# A two-helix minibinder against an ATP12 family chaperone

The target is a bacterial ATP12 family chaperone protein, or possibly one domain of it. Proteins of this family are known for helping to assemble the F1 part of ATP synthase.

Target sequence: ASKIALPKRFYANVSVAPRDDAFAILLDGRPVRTPRQSPLALPTREAADLVAEEWRAQAELIDPSTMPVTRLVNAAIDEGSI

The binder is a 68-residue minibinder, and it is the first baseline.

Starting design: SFVEMLKREALGQKREVIARARELGLSEGEEARALRKWVRTVRPALEIFKQMGLISDDEIEEILNFLQ

Predicted starting complex, target first:
Amino acid sequence: ASKIALPKRFYANVSVAPRDDAFAILLDGRPVRTPRQSPLALPTREAADLVAEEWRAQAELIDPSTMPVTRLVNAAIDEGSI
Amino acid sequence: SFVEMLKREALGQKREVIARARELGLSEGEEARALRKWVRTVRPALEIFKQMGLISDDEIEEILNFLQ
């Protein structure tokens, strides 16, 4: 059987910063991108904060199964809906 | 459609929760708690999309009913 290795958490700080007309998620000041390499950003700070909290809550490993909001947002961005 | 994309992604997430619970040998009650916790995180995501004008309250209900 195969298994998927989860990436180690490489960041200490998660922040939300205004970028253009949206709010981007930053890890140690660097913007997060979706799997298809679009900016991970949302139109309100409140929405971005929900995403940012999932990134803050990661422990030693980044575990996508604990990040349902981020995954739904990634899908919406990468499908071209937002 | 956007609603169908959300259903597809969310259903995949639900299946992952169930599969992980079974891999870990969780009891029936522990699995149910994991699913309830997951649903509680999905609803805020759907509210984000409603605030953006991409889905309605009726569509949120449709998605949540689909995931039951």
């Amino acid at each position: 059987a195969s298994k998927i290795a989860l990436p180690k958490r490489f960041y200490a700080n998660v922040s939300v910063a205004p970028r253009d007309d949206a709010f981007a998620i930053l890890l140690d000041g660097r913007p997060v991108r979706t799997p298809r390499q679009s900016p991970l950003a949302l139109p309100t700070r409140e929405a971005a904060d929900l995403v940012a909290e999932e990134w803050r809550a990661q422990a030693e490993l980044i575990d996508p199964s604990t990040m349902p909001v981020t995954r739904l947002v990634n899908a919406a961005i990468d499908e071209g809906s937002i | 459609s956007f609603v169908e994309m959300l259903k597809r992604e969310a259903l995949g997430q639900k299946r992952e929760v169930i599969a992980r619970a079974r891999e870990l040998g969780l009891s029936e009650g522990e699995e149910a708690r994991a699913l309830r916790k997951w649903v509680r995180t999905v609803r805020p995501a759907l509210e984000i999309f409603k605030q953006m004008g991409l889905i309605s309250d009726d569509e949120i209900e449709e998605i949540l009913n689909f995931l039951q």

Two binder helices lie against the target. On helix 1, F2 and M5 cover target A75, A76, E79 and S81. Further along, E9 and E16 form salt bridges with target R71, and Q13 hydrogen-bonds to the backbone of target P68. On helix 2, W38 and T41 rest on P68, A45 on V69, and I48 on A47 and L50. F49 fills in against L72, V73 and A76, while M52 reaches P43 and I82. L54, in the loop that follows, also touches I82.

All the structures and binding effects described here come from a prediction model; none was measured in a laboratory.

## M5Q/Q13H

Problem: Both mutations are on binder helix 1. M5Q swaps a greasy side chain for a polar one, and Q13H puts a ring in place of an amide. What happens to binding?

Solution: The variant is predicted to impair binding strongly, so the baseline stays. Q5 gains hydrogen bonds to S81 and the backbone of A75 but loses M5's contact with A76. H13 leaves P68 for R71 and L72, and E9 loses its bridge to R71. Polar bonds may not repay the lost greasy contact, though the two mutations can't be separated.

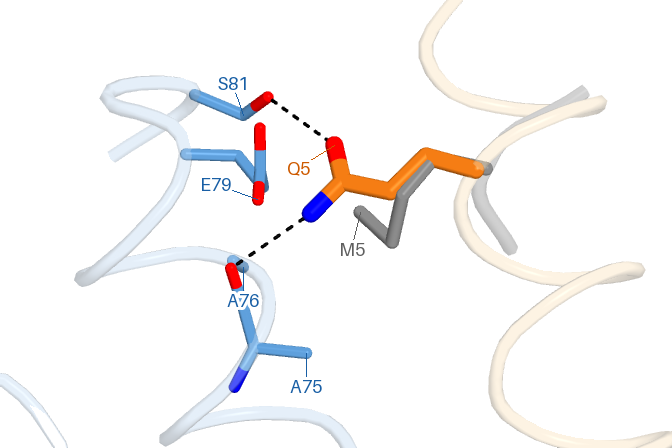
Close-up of M5Q with target residues A75, A76, E79 and S81; the old side chain is gray, the new one orange and the target blue. Dashes in these pictures mark polar contacts in a single prediction; the text follows the consensus of the predictions, so the two can differ.

## F2Y/A10D

Problem: F2Y adds a hydroxyl to a ring near the start of helix 1. A10D puts a negative charge one turn or so before Q13, at the edge of the interface. Does either help?

Solution: Together they make a far poorer predicted binder, and the baseline is unchanged. F2 touches target A76 and S81, whereas Y2 keeps only S81. D10, like A10, makes only slight contact with L72, and F49 loses its hold on that residue. The hydroxyl may fit poorly beside A76, but A10D could share the blame.

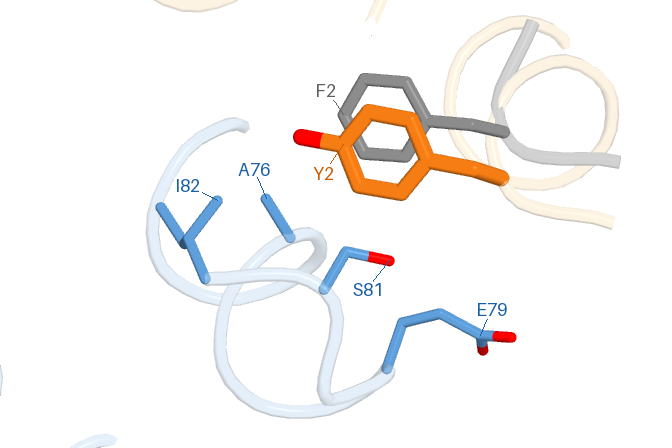
Close-up of F2Y with target residues A76, E79, S81 and I82.

## E9D

Problem: E9D keeps the negative charge on helix 1 but shortens the side chain by one carbon. Is the charge enough?

Solution: No: this single mutation is expected to hurt, and the baseline stands. E9 bridges target R71 and rests on L72. D9 loses the bridge, though it touches L72 and A75. Nearby, Q13 gives up its hydrogen bond to the backbone of P68. The shorter acid probably reaches R71 less well.

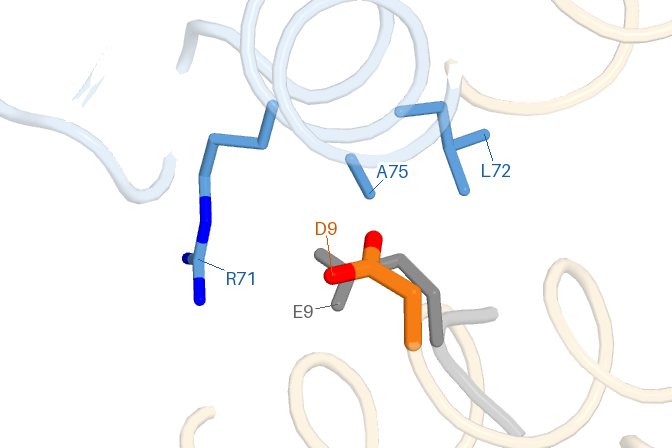
Close-up of E9D with target residues R71, L72 and A75.

## E16K/P44A/L54Y

Problem: E16K reverses a charge on helix 1, P44A trims a residue early in helix 2, and L54Y enlarges a loop residue. How does the trio fare?

Solution: It is computed to be highly unfavorable and is dropped. E16 bridges target R71, while K16 sets a second positive charge close to it. A44 touches L50 as slightly as P44 does, and Y54 stays on I82. Repulsion at R71 is the likeliest reason, but the trio was tested only as a set.

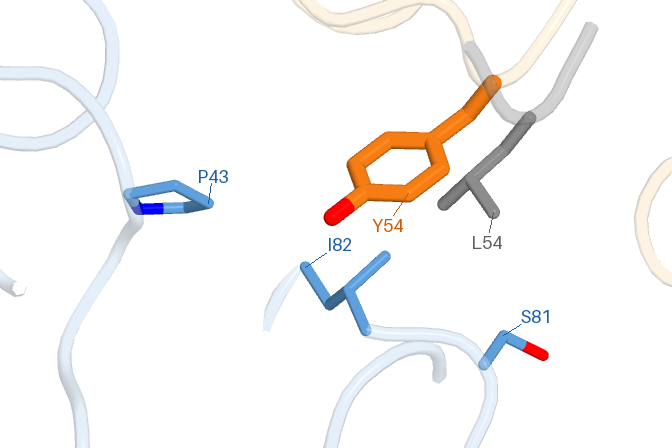
Close-up of L54Y with target residues P43, S81 and I82.

## G12P/T41K

Problem: G12P places a proline within helix 1, facing away from the target. T41K puts a long, charged side chain over target P68. Proline often strains helices, so what should we expect?

Solution: The variant is predicted to improve binding and becomes the new baseline. K41 still covers P68, and position 12 still has no steady target contact. Meanwhile E9 loses its bridge to R71, and Q13 moves from P68 to R71. The contacts listed don't account for the gain, and neither mutation can claim it alone.

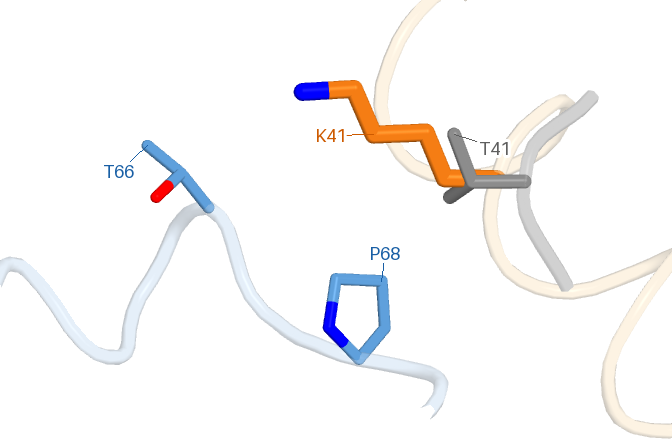
Close-up of T41K with target residues T66 and P68.

## R20K/E28P/I55L

Problem: R20K trades one positive side chain for another on helix 1. E28P sits at the start of helix 2 and I55L in the loop after it, both away from the target. Is this too mild to matter?

Solution: This is a better predicted binder, and it is carried forward as the baseline. R20 only grazes target L6 and D63, whereas K20 forms a salt bridge with D63. That opposite-charge pairing is a plausible source of the gain, although E28P and I55L may contribute through the binder's own fold.

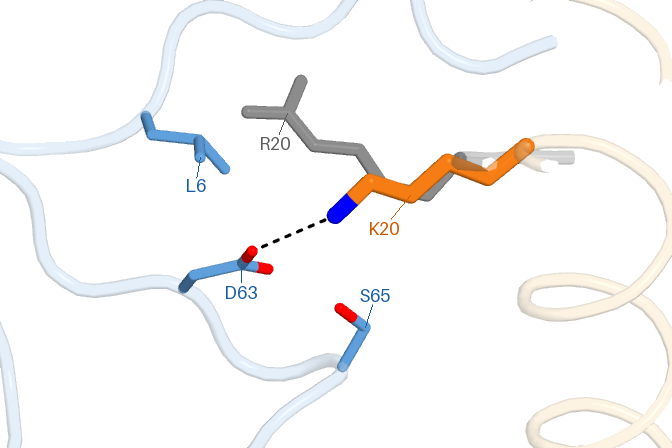
Close-up of R20K with target residues L6, D63 and S65.

## F2M/K20Q/A45Q

Problem: F2M replaces a ring with a flexible chain, K20Q removes a charge, and A45Q puts a larger polar group on helix 2 where a small alanine meets target V69 and L72. Can the interface absorb all three?

Solution: Binding is predicted to suffer badly, and the baseline remains. The model doesn't settle on a placement for this variant, so its new contacts can't be read. What is at stake is clear: F2 on A76 and S81, the K20 bridge to D63, and A45 on V69 and L72. Which loss matters most is unknown.

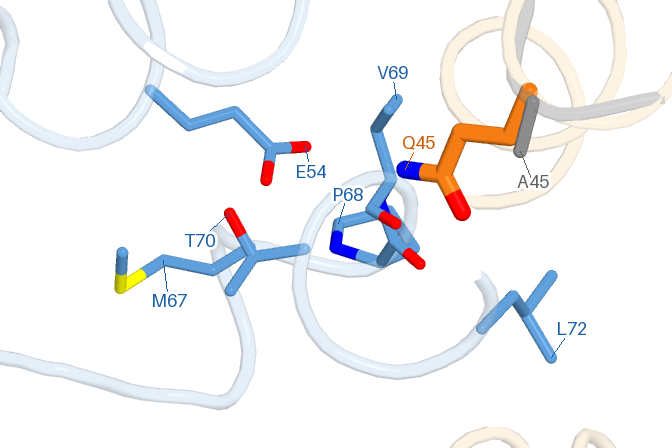
Close-up of A45Q, with the variant laid onto the earlier design's pose, and target residues E54, M67, P68, V69, T70 and L72.

## Q13Y/E23Q

Problem: Q13Y puts a large aromatic ring in the middle of helix 1. E23Q neutralizes a charge near that helix's end. Would a bigger side chain at 13 grip better?

Solution: The pair is computed to be far less favorable than the baseline, which holds. Yet Y13 gains contacts: it touches S65, P68 and R71 and hydrogen-bonds to the backbone of S65, where Q13 touches only R71. Position 23 has no steady contact. The contacts don't explain this result, and they show that more of them need not mean a better prediction.

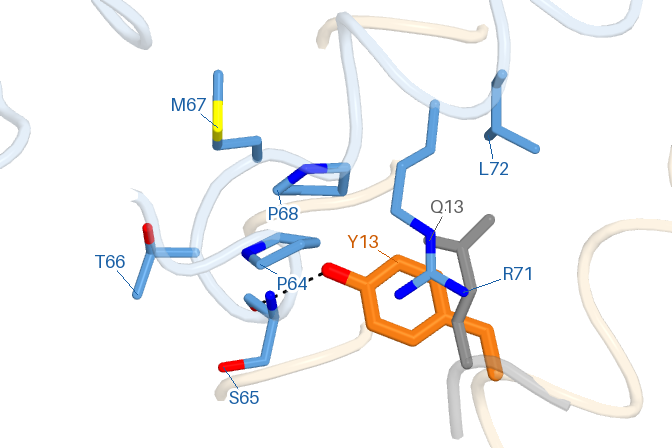
Close-up of Q13Y with target residues P64, S65, T66, M67, P68, R71 and L72.

## P44L

Problem: P44L, alone this time, puts a longer greasy side chain early in helix 2, near target L50 and V69. Does it pay?

Solution: Yes, it is predicted to improve binding, and the baseline now carries L44. The residue itself still only brushes L50 and V69. Around it, K41 gains a hydrogen bond to the backbone of T66, and V42 shifts from P68 to L72. Greasy bulk suits these neighbors, so the gain may come from there or from the resettled helix.

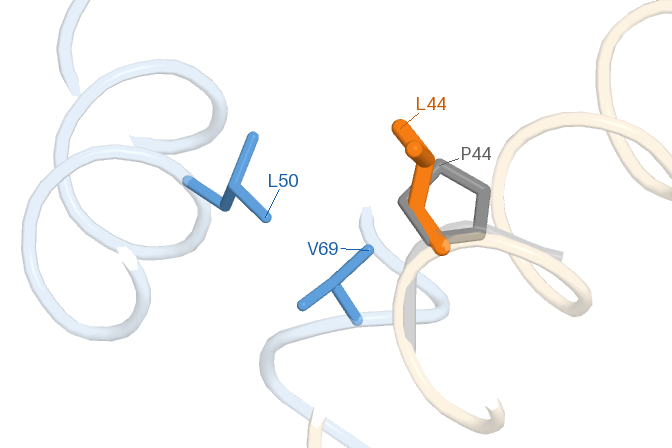
Close-up of P44L with target residues L50 and V69.

## Q13W/E23Y/F49M

Problem: Q13W and E23Y add aromatic rings to helix 1, while F49M takes one out of helix 2. Is this a fair exchange?

Solution: Apparently not; the variant is a much poorer predicted binder, and the baseline stays. F49 lies against target L72, V73 and A76, but M49 only grazes V73. W13 adds L72 to its R71 contact, and Y23 reaches nothing. F2, I48 and M52 each lose a contact too. Losing the ring at 49 is a likely factor, not a proven one.

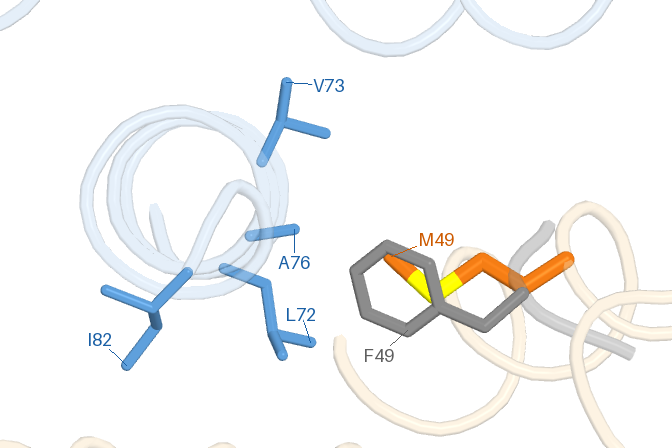
Close-up of F49M with target residues L72, V73, A76 and I82.

## M5D/E9L/A45V

Problem: M5D puts a negative charge on a greasy site, E9L does the reverse, and A45V slightly enlarges a small residue. Where does the balance fall?

Solution: The set is expected to hurt binding severely, so nothing is kept. No trustworthy placement emerges, and new contacts can't be described. In the baseline, M5 covers A75, A76 and E79. An acid there would face the like charge of E79, which is a reasonable suspicion, but the other two mutations remain possible causes.

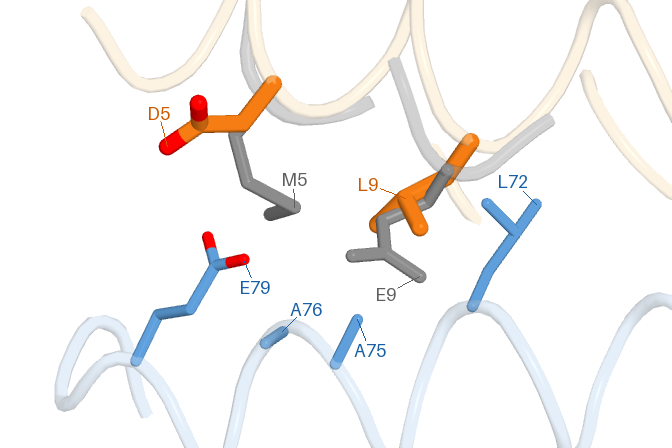
Close-up of M5D and E9L with target residues L72, A75, A76 and E79.

## K41I/Q51M/L54M

Problem: All three mutations bring in greasy side chains, two on helix 2 and one in the loop after it. Does more grease help?

Solution: The variant is predicted to impair binding, and the baseline is retained. I41 stays on target P68 but can't make K41's hydrogen bond to the backbone of T66. M51 gains T44, and M54 sits more firmly on S81 and I82. The lost hydrogen bond may outweigh these gains, though the mutations are not separated.

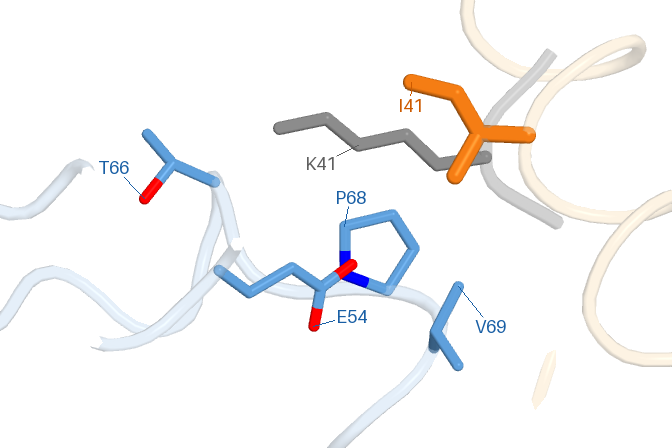
Close-up of K41I with target residues E54, T66, P68 and V69.

## L44V/A45Y/M52W

Problem: On helix 2, L44V trims a greasy residue, while A45Y and M52W bring in large rings. Is there room?

Solution: The prediction is much worse, and the baseline is untouched. Again the model gives no reliable placement. A45 is a small residue against V69 and L72, and M52 a flexible one between P43 and I82. Crowding from the rings would fit the result, but it can't be seen directly.

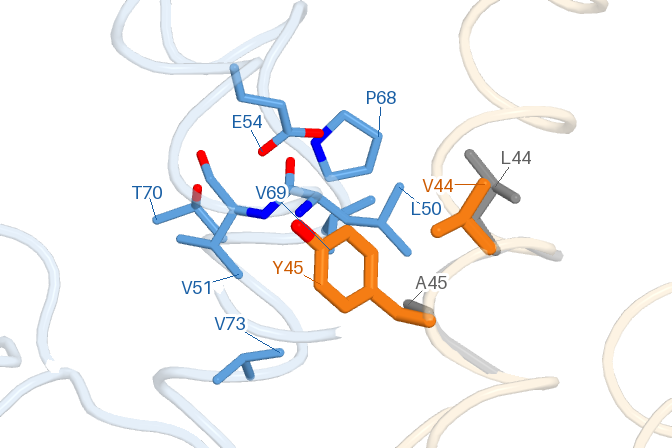
Close-up of A45Y and L44V, with the variant laid onto the earlier design's pose, and target residues L50, V51, E54, P68, V69, T70 and V73.

## M5G

Problem: M5G removes the whole side chain at position 5 and changes nothing else. How much does that methionine matter?

Solution: Enough that its loss is computed to be unfavorable; the baseline keeps M5. G5 merely grazes E79, and the contacts with A75 and A76 vanish. E9 regains its bridge to R71 and its contact with L72, yet the variant still falls short. The missing greasy surface is the simplest explanation.

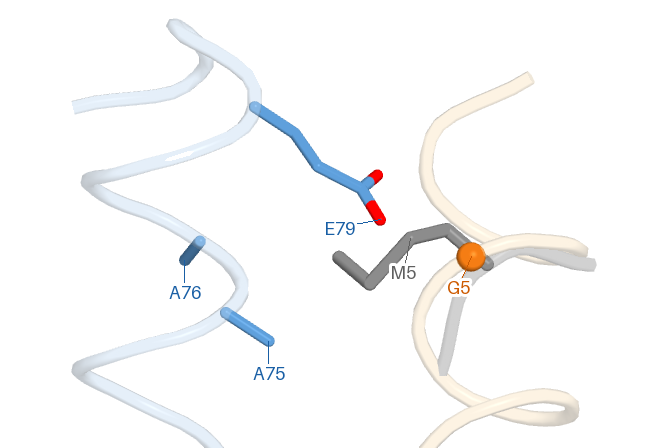
Close-up of M5G with target residues A75, A76 and E79.

## E9V

Problem: E9V swaps an acid for a small greasy residue on helix 1. In the baseline, E9 touches target A75 and no longer bridges R71. Does its charge still count?

Solution: Hardly: predicted binding is about the same, and the baseline is kept. V9 touches A75 and adds L72. With no bridge to lose, a greasy side chain seems to serve about as well here.

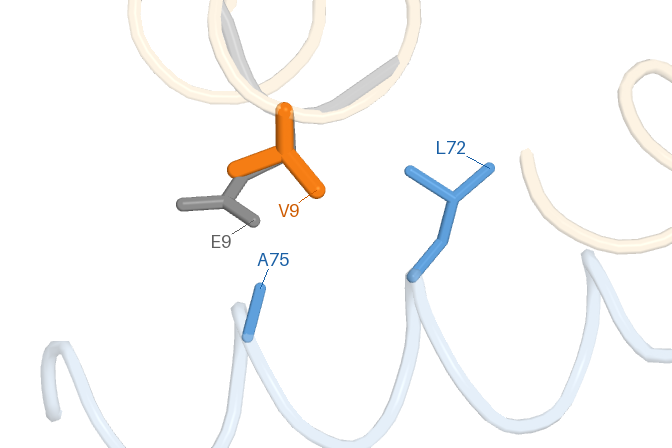
Close-up of E9V with target residues L72 and A75.

## Q13E/K41F

Problem: Q13E puts an acid within reach of target R71. K41F trades a charged chain for a ring over P68. Each looks sensible locally, so do they work together?

Solution: They are predicted to impair binding greatly, and the baseline holds. E13 does form a salt bridge with R71, and F41 covers P68 and V69. What disappears is K41's hydrogen bond to the backbone of T66. That loss may matter, since E16 already pairs with R71, but the pair can't be untangled.

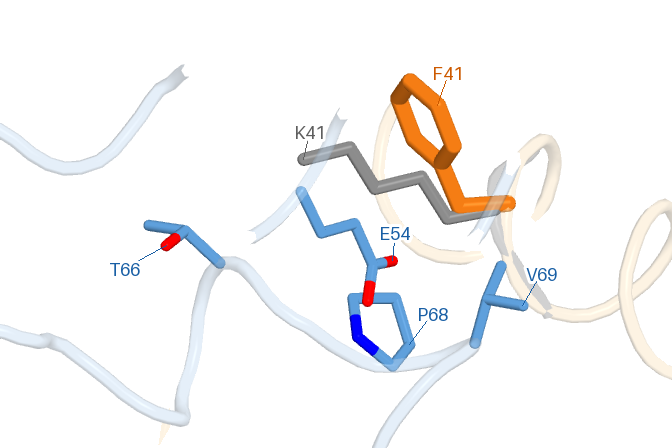
Close-up of K41F with target residues E54, T66, P68 and V69.

## K41A/V42I/M52F

Problem: Three helix 2 mutations: K41A shortens, V42I lengthens slightly, and M52F exchanges a flexible chain for a ring. What is the net effect?

Solution: This is a poorer predicted binder, and the baseline stays. A41 keeps P68 but loses the hydrogen bond to T66's backbone. I42 remains on L72. F52 holds P43 but lets go of I82. Either loss could be responsible.

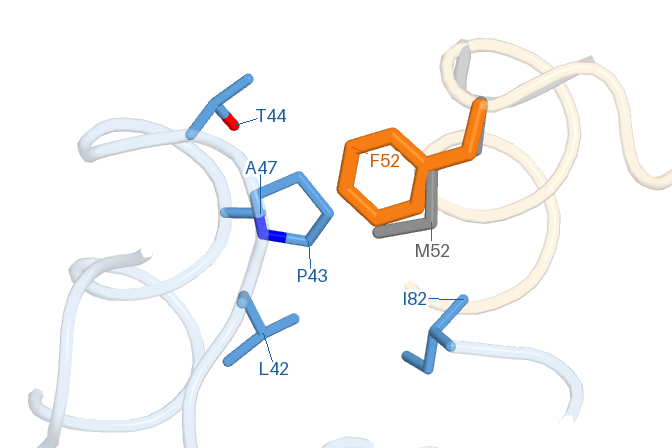
Close-up of M52F with target residues L42, P43, T44, A47 and I82.

## The final design

The best design overall is the baseline that came out of P44L. It differs from the start by G12P, R20K, E28P, T41K, P44L and I55L, and it is predicted to bind far better than the start, with a confidently modelled interface.

Final design: SFVEMLKREALPQKREVIAKARELGLSPGEEARALRKWVRKVRLALEIFKQMGLLSDDEIEEILNFLQ

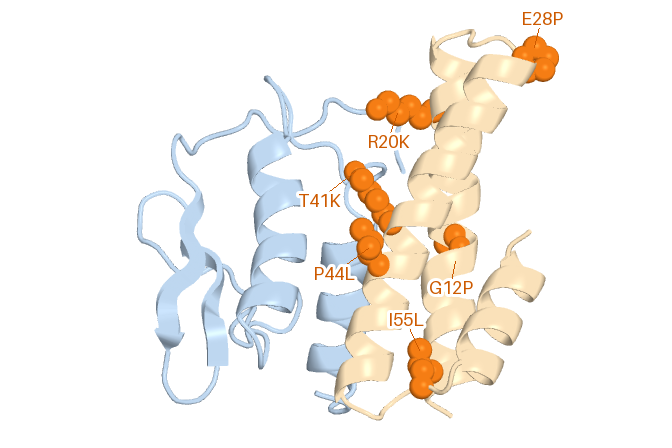
The whole final complex, with the target pale blue, the binder pale orange and the side chains that differ from the start as orange spheres.

## What this target wants from a binder

The predictions favor a greasy core flanked by a few well-placed polar contacts. M5 is the best-supported position: glycine alone hurts, and the variants with glutamine or aspartate also fail. A greasy side chain should therefore cover A75 and A76. F2 and F49 appear to want their rings, A45 to stay small, and M52 to stay flexible, but every test of these four came in company.

At the edges, charge should match the target. An acid at 16 suits R71, and a lysine at 20 suits D63. Lysine at 41 covers P68 and can hydrogen-bond to T66's backbone; the variants replacing it with isoleucine, phenylalanine or alanine all do worse, though never in isolation. Leucine at 44 is favored over proline on its own evidence.

Position 9 depends on context: aspartate hurts in the starting design, while valine is neutral in the later one. At 13, histidine, tyrosine, tryptophan and glutamate all appear in failed variants, so glutamine is the cautious choice. Avoid positive charge near R71, polar or charged replacements at 5, and judging a mutation by its number of new contacts.